# Fitting a helical minibinder to an L,D-transpeptidase domain

An isoleucine on one of the target's strands sits at the centre of this site, with side chains from two binder helices gathered around it. The target is an L,D-TPase catalytic domain-containing protein from Nocardioidaceae, and the binder is a 91-residue miniprotein.

Target sequence: MSGTTSLPPDSGEGRRIVFSEGQQRVWLVDDAGKVVRTYLVSGSLTDNLFEGTYEVFSRSRHAIGIDDSGTMEYFVRFTHGTGGAAIGFHTIPVDDGKPVQTRAELGTPQSHGCIRQARRDAIALWDFAPVGTTVVVTA

Starting binder: DPELERIFAEGDKFGDEQLKEGLRIVLEKIRESDNVKKIIRWIRQYYRVLKRKRKKDLLRRMRDGLLKIFREKGDEEMVEVVKDKFAFTFQ

In silico complex, binder last:
């Protein structure tokens, strides 16, 4: 990928997940400061996730969307929205066997809070991010 | 599971006592199952029936019953899933 997908300069230090709301992109950054993976995602349609530094506090292999979007996998939670619902990373939800969005739509906001990922990227983030992992949310 | 499929398909036509019995059956099946994907689908499907029917008291009983089941099983992940699903149900 080109330098146009470079890690934002004010994204923290050390081992961390970086999510840019403006770019709708995640970077997985190792303890040496190297980006080991980057990919487009779909975050919230609403302004309910503040920029800041957070910590993964729980994970669920399977989950159910509160916004009636369907079921999802590899849910990694790092904060709560303004209404108190958990916010985190997970797969694109599946509703009655059908994904609620296409992979091509990743890169644009689609959800009501959480950050939707292609399945392979959700698995990679899950493997990267045990409880305690730093999550940095940027513009 | 044909019993659950009937409950999900016909639940919109159920009266209060049938909805209470449906909840009991759904919770019993979830307690007895070790198939997480089926459990997740069953939770979602009956939640939707009770939500469409606007049965707030039964939704509360469903949440409490699910929490009890998963706490007894020691399944902390499913406890969090239930808490998430019902987070805004009673607002």

That isoleucine is the target's I64. The binder's helix 3 runs past the target's H62, I64 and D68, while helix 5 reaches from the target's S60 to its G83 and A85.

Every structure and every change in binding here comes from computation, with nothing measured. Each candidate adds substitutions to the template, the best design so far, and is compared with it.

## The end of helix 5

What happens when F88M trades an aromatic ring for a flexible chain?

Result: Predicted binding is stronger, and this candidate becomes the template. Phenylalanine touches the target's I66, G83 and A85, while methionine keeps only G83 and A85. It may settle more comfortably there, but the contacts alone don't explain the gain.

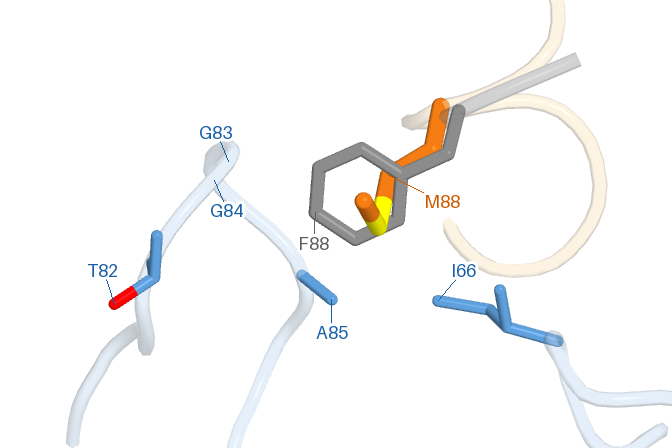
F88M near the target's I66, G83 and A85, with the old side chain in gray, the new one in orange and target residues in blue. Throughout, dashed lines are the polar contacts of just the one model drawn; the discussion ignores those that don't recur across predictions.

What about E80A/Q91L, which makes two polar positions nonpolar?

Result: Predicted binding is essentially unchanged, so the template stays. Binder position 80 only grazes the target's S58 and R77 either way. At the binder's tail, leucine still touches the target's G83 but loses glutamine's hydrogen bond to its backbone, a bond that appears dispensable.

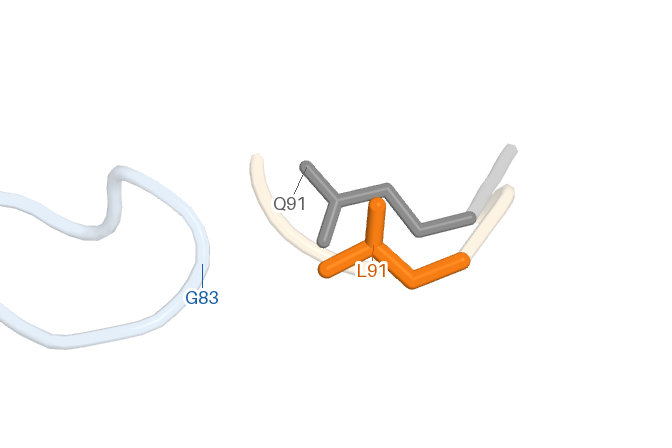
Q91L beside the target's G83.

## Along the strands, from S60 to I64

How does I40M/A87G fare?

Result: The pair is predicted to weaken binding sharply, leaving no reliable bound structure. The binder's I40, in helix 3, normally nestles against the target's H62, I64 and T71, while A87 has no steady partner. Methionine may fit less snugly, or glycine may loosen helix 5.

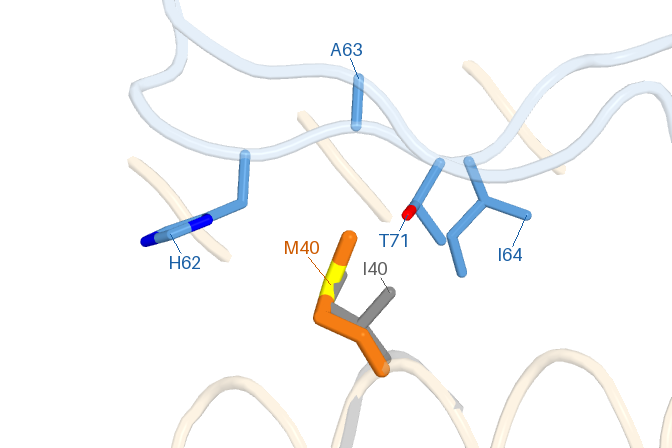
I40M among the target's H62, A63, I64 and T71.

What follows when R48G/E77L removes a charge from each contacting helix?

Result: Predicted binding is far weaker, and the binder's placement becomes uncertain. In the template, R48 forms a salt bridge with the target's D68, and E77 rests on the target's S60. Glycine cannot make that bridge, and leucine puts a greasy group on a polar patch. Either could matter.

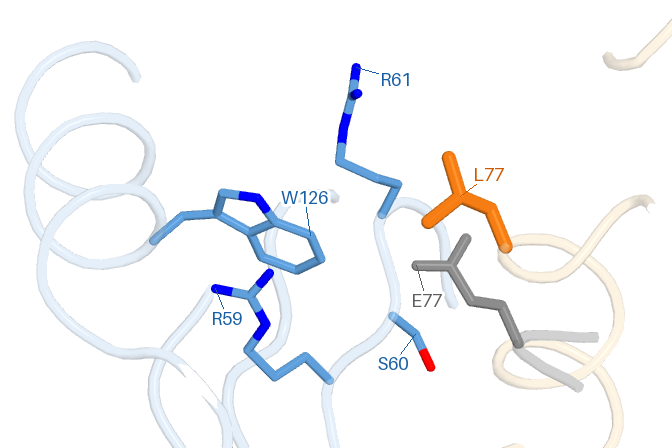
E77L near the target's R59, S60, R61 and W126.

Does I43M/E77F, with an aromatic ring at 77, change the picture?

Result: This candidate is also predicted to bind much more weakly, with no trustworthy docking. The binder's I43 is part of the cluster around the target's I64. Methionine could disturb that cluster, or phenylalanine could be too bulky beside the target's S60.

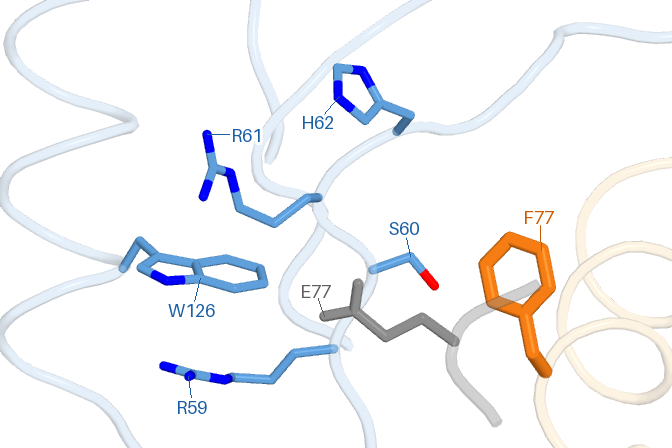
E77F with the target's R59, S60, R61, H62 and W126.

## The binder's helices 1 and 4

What do the two glutamates of A9E/R61E do?

Result: Predicted binding holds about level, and the template is kept. Neither binder position makes steady contact with the target before or after, which probably explains the tolerance. Elsewhere, the binder's E77 picks up a backbone hydrogen bond to the target's S60, without evident benefit.

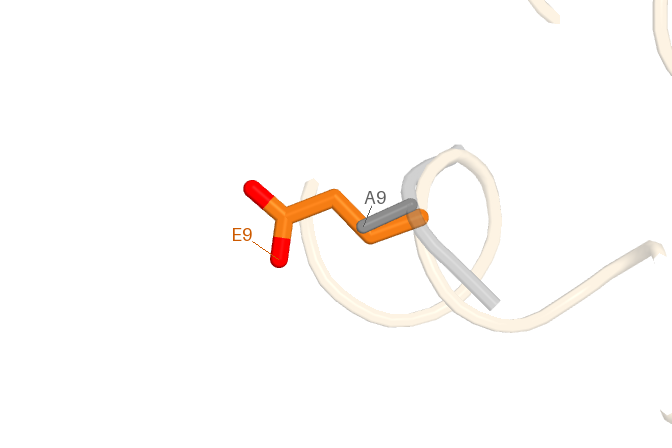
A9E, with no target residue close enough to be drawn.

## Charged residues of helices 3 and 5

What if E77H/D84M replaces two acids on helix 5?

Result: Predicted binding is much weaker, and no dependable complex emerges. Besides altering the residue next to the target's S60, the pair removes the salt bridge from the binder's D84 to the target's R77. Methionine has no charge to offer that arginine, a plausible part of the loss.

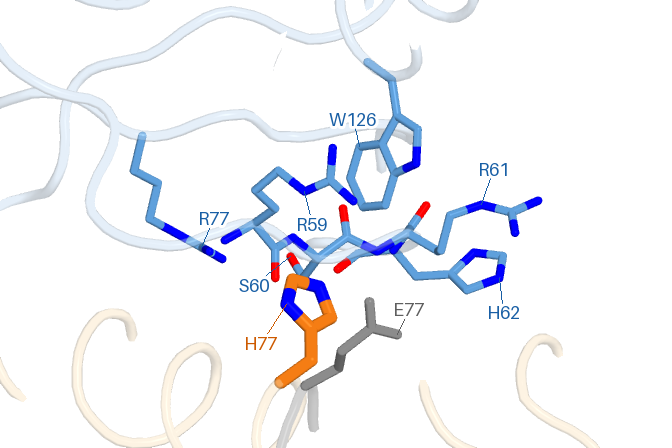
E77H, laid onto the template's pose, near the target's S60, R61 and R77.

How about E77M/E80D, which removes one acid and shortens another?

Result: These substitutions are predicted to weaken binding greatly, and the binding mode is unresolved. The binder's E80 only brushes the target's S58 and R77, and it has already tolerated alanine. That points toward the loss of E77 beside the target's S60, though aspartate, a poor helix former, could contribute.

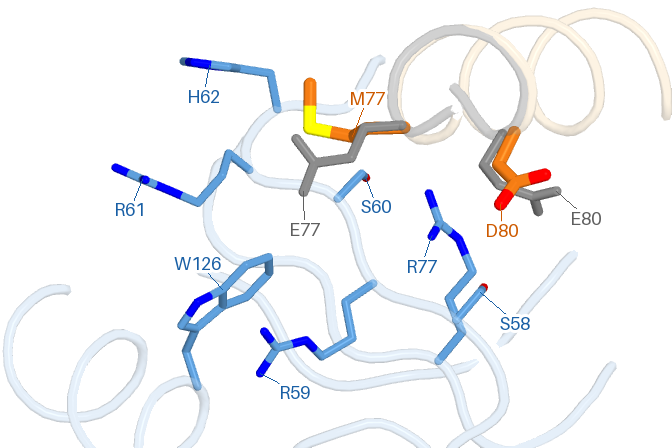
E77M/E80D, laid onto the template's pose, by the target's S58, S60 and R77.

Where does R44I/E77L land?

Result: Predicted binding is far weaker, with no credible placement. The binder's R44 lies against the target's I64 and G70, hydrogen-bonds to the backbone of D68, and forms salt bridges with D68 and D95. Isoleucine can reproduce none of that polar chemistry, although E77L shares the suspicion.

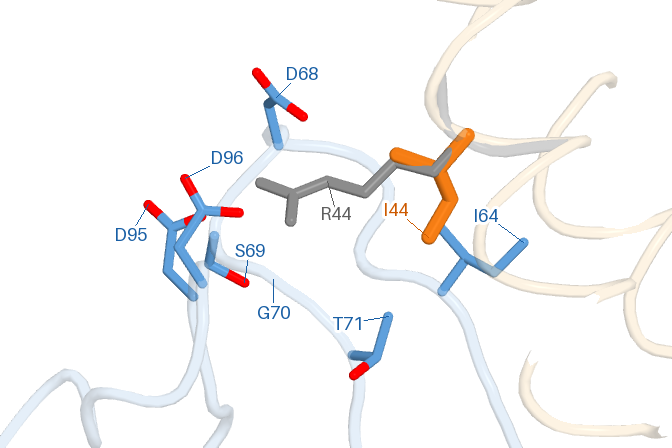
R44I, laid onto the template's pose, near the target's I64, D68 and D95.

## The loop from I66 to D68

What does the charge reversal K85E do by itself?

Result: It is predicted to weaken binding severely, and the binder no longer docks convincingly. The binder's K85 lies along the target's I64 and hydrogen-bonds to the backbone of G65. Glutamate cannot donate such a bond from its side chain, and its charge may be unwelcome near the target's D67 and D68.

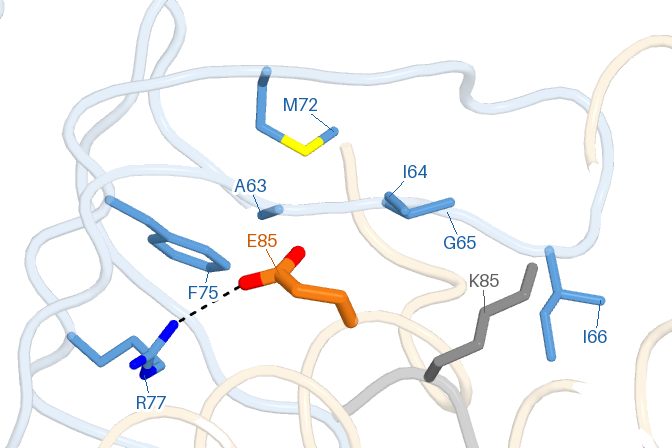
K85E near the target's I64, G65 and I66.

And Y47F/K85L, which strips a hydroxyl from helix 3 and a charge from helix 5?

Result: This candidate is predicted to bind much more tightly and takes over as the template. Y47 had no steady contact, but F47 leans on the target's D67 and D68. L85 gives up the bond to the target's G65, keeps I64 and also reaches D67 and D68, with a hydrogen bond between its own backbone and that of D67.

The binder's K51 gains a salt bridge to the target's D67. Nearby contacts shift too: the target's T71 now meets the binder's R44 instead of I40, and R44 loses its bond to the D68 backbone. The two nonpolar side chains seem to seat the loop more closely, though neither can be credited alone.

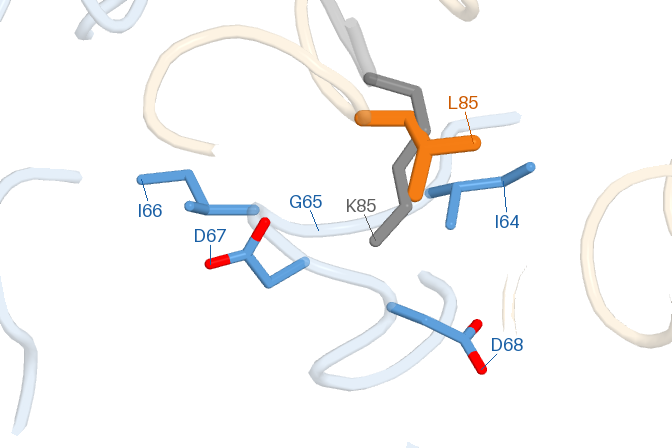
K85L beside the target's I64, G65, I66, D67 and D68.

## Between R77 and the acidic loop

What happens when R44N/D84N puts neutral amides at two charged positions?

Result: Predicted binding is much weaker, and the complex is poorly defined. The binder loses the means to form salt bridges from R44 to the target's D68 and D95, and from D84 to the target's R77. Polarity apparently cannot stand in for charge and reach at one or both positions.

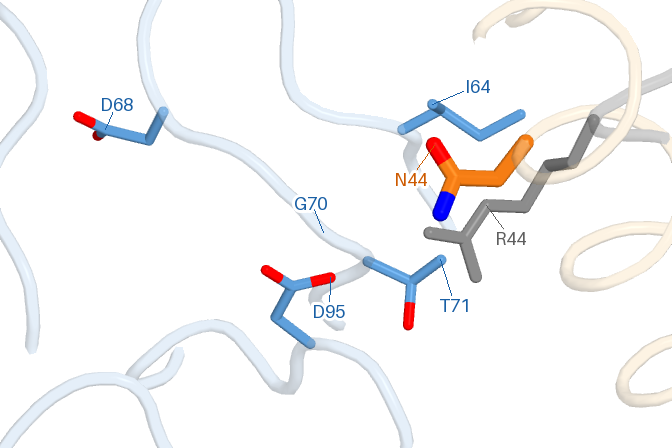
R44N near the target's I64, D68, T71 and D95.

How does helix 5 take L85N/A87Y?

Result: The candidate is predicted to bind far more weakly, with no settled orientation. Asparagine is a polar replacement for a leucine that covers the target's I64 and adjoining loop. The binder's A87 now touches the target's A85, where tyrosine may lack room.

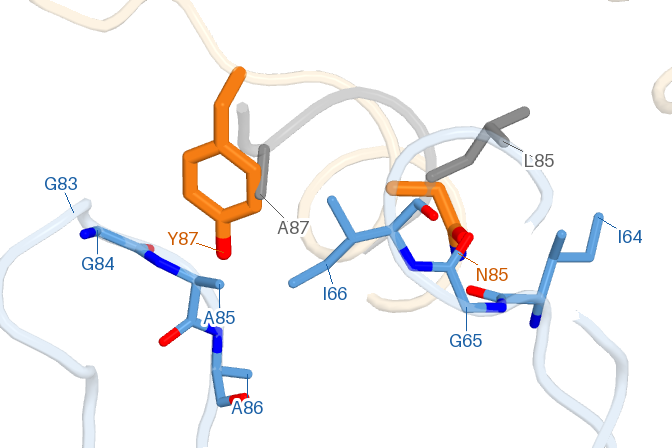
L85N/A87Y, laid onto the template's pose, near the target's I64, I66 and A85.

What if F47L/D84Y removes one ring and adds another?

Result: Predicted binding is again far weaker, and the binder cannot be placed with confidence. Leucine may cover the target's D67 and D68 less well than F47 does. Tyrosine, meanwhile, replaces a compact acid that touches the target's F75 and pairs with its R77.

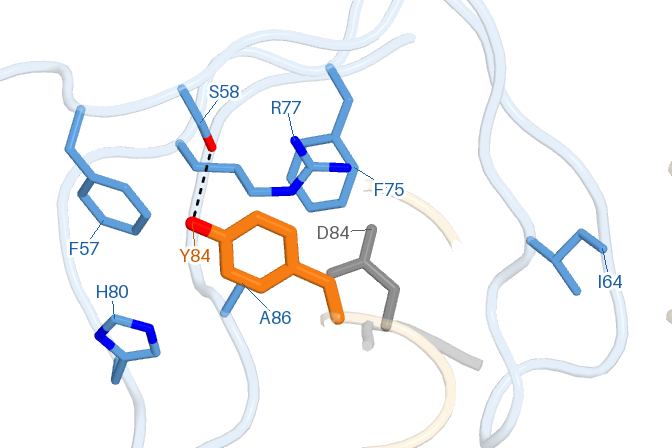
D84Y among the target's I64, F75 and R77.

What comes of the two branched side chains in R48L/M88I?

Result: They are predicted to weaken binding substantially. Binder position 48 loses steady contact, including its salt bridges to the target's D68 and D96. The binder's R44 also loses its bridge to D68, and F47 leaves the loop. I88 keeps the target's I66 and adds A85, so the trouble more likely lies with R48L.

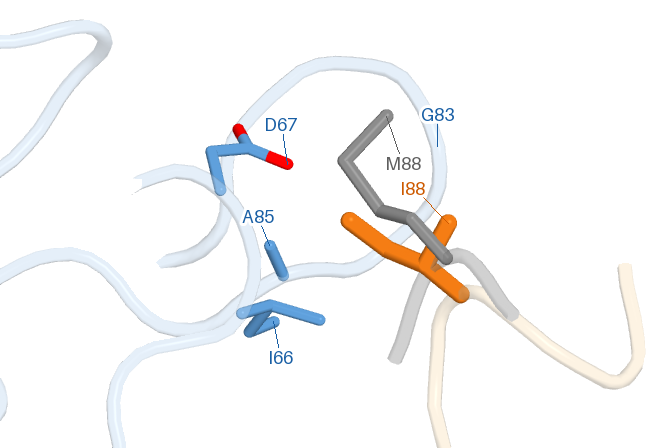
M88I near the target's I66, G83 and A85.

What does D84S do on its own?

Result: Predicted binding is much weaker. Serine loses both the contact with the target's F75 and the salt bridge to R77, and merely skims I64, I66 and D67. With no second substitution involved, this is the clearest evidence that the aspartate matters, probably through its charge.

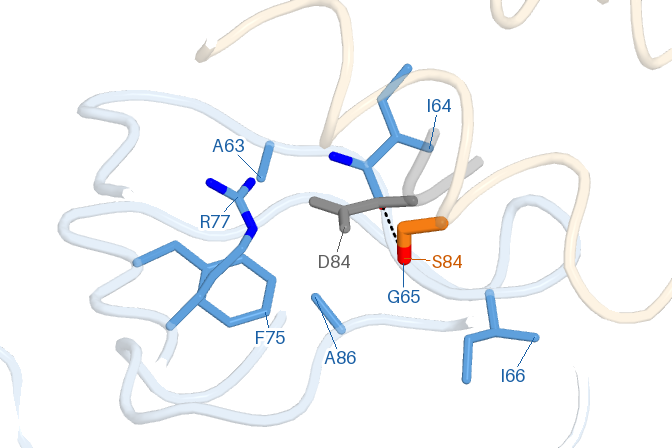
D84S near the target's I64, I66, F75 and R77.

## The edges of the site, S58 and T82

How does M62L/E80M compare with the template?

Result: The pair is predicted to weaken binding greatly. Binder position 62, in helix 4, has no steady target contact either way. M80 still meets the target's S58 and R77 but lacks the hydrogen bond that E80 makes to S58 in this template. That loss, or altered packing within the binder, may contribute, but the contacts hardly account for so large a drop.

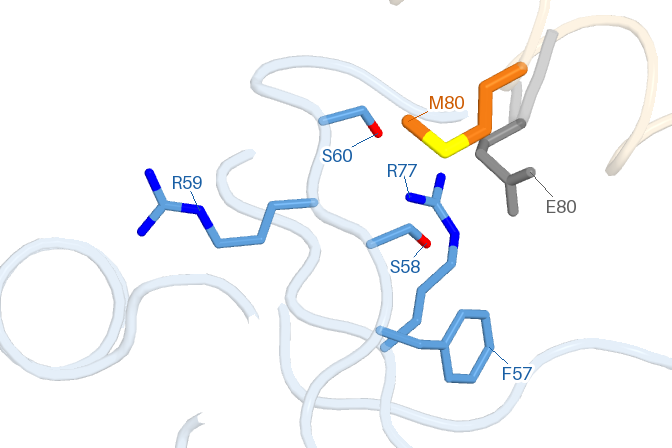
E80M beside the target's S58 and R77.

What about R48K/M88W, which swaps one base for another and enlarges position 88?

Result: Predicted binding is stronger, and the substitutions are kept. K48 preserves the salt bridge to the target's D68, though not the one to D96. W88 retains the target's I66 and extends to T82, hydrogen-bonding to its backbone, while the binder's A87 also gains contact with I66. Tryptophan's broad ring and NH donor plausibly drive the gain, although it is not tested alone.

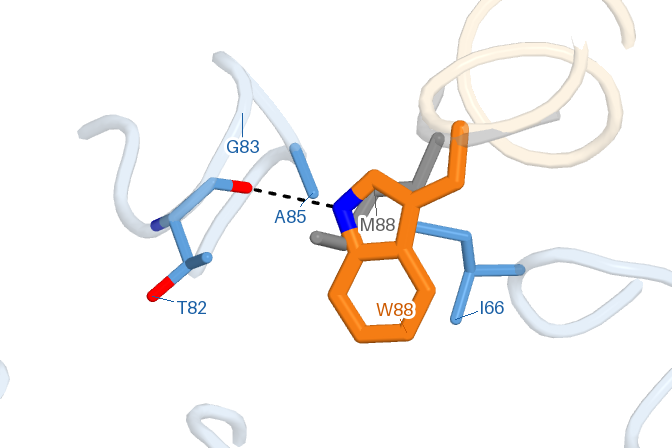
M88W with the target's I66, T82, G83 and A85.

## The whole interface

That candidate is the best overall. It differs from the start by Y47F/R48K/K85L/F88W and is predicted to bind far more tightly, with a confidently modelled interface.

Final binder: DPELERIFAEGDKFGDEQLKEGLRIVLEKIRESDNVKKIIRWIRQYFKVLKRKRKKDLLRRMRDGLLKIFREKGDEEMVEVVKDLFAWTFQ

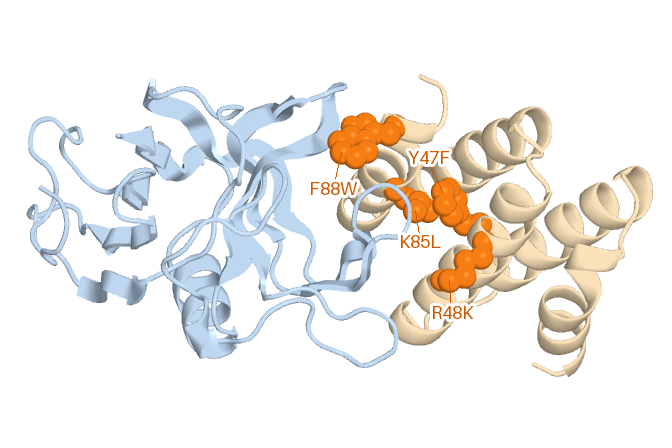
The final complex, with the target in pale blue, the binder in pale orange and side chains that differ from the start as orange spheres.

The predictions favor a nonpolar centre flanked by matched charges. The binder's V36, I40, I43 and V81 cover the target's H62 to I64. F47 and L85, introduced together, meet the target's D67 and D68, and W88 offers a large ring and a hydrogen-bond donor near I66 and T82.

On the target's acidic side, the favored binder residues are basic: arginine at 44 for D68 and D95, lysine or arginine at 48 for D68, and lysine at 51 for D67. On the other side, they are acidic: aspartate at 84 for the target's R77, and glutamates at 77 and 80 beside its S60 and S58.

The clearest things to avoid are serine at binder position 84 and glutamate at 85, each predicted to weaken binding greatly by itself. Replacing E77, removing the charge at 44 or 48, and putting methionine at 40 or 43 also look risky, though that evidence comes only from paired substitutions.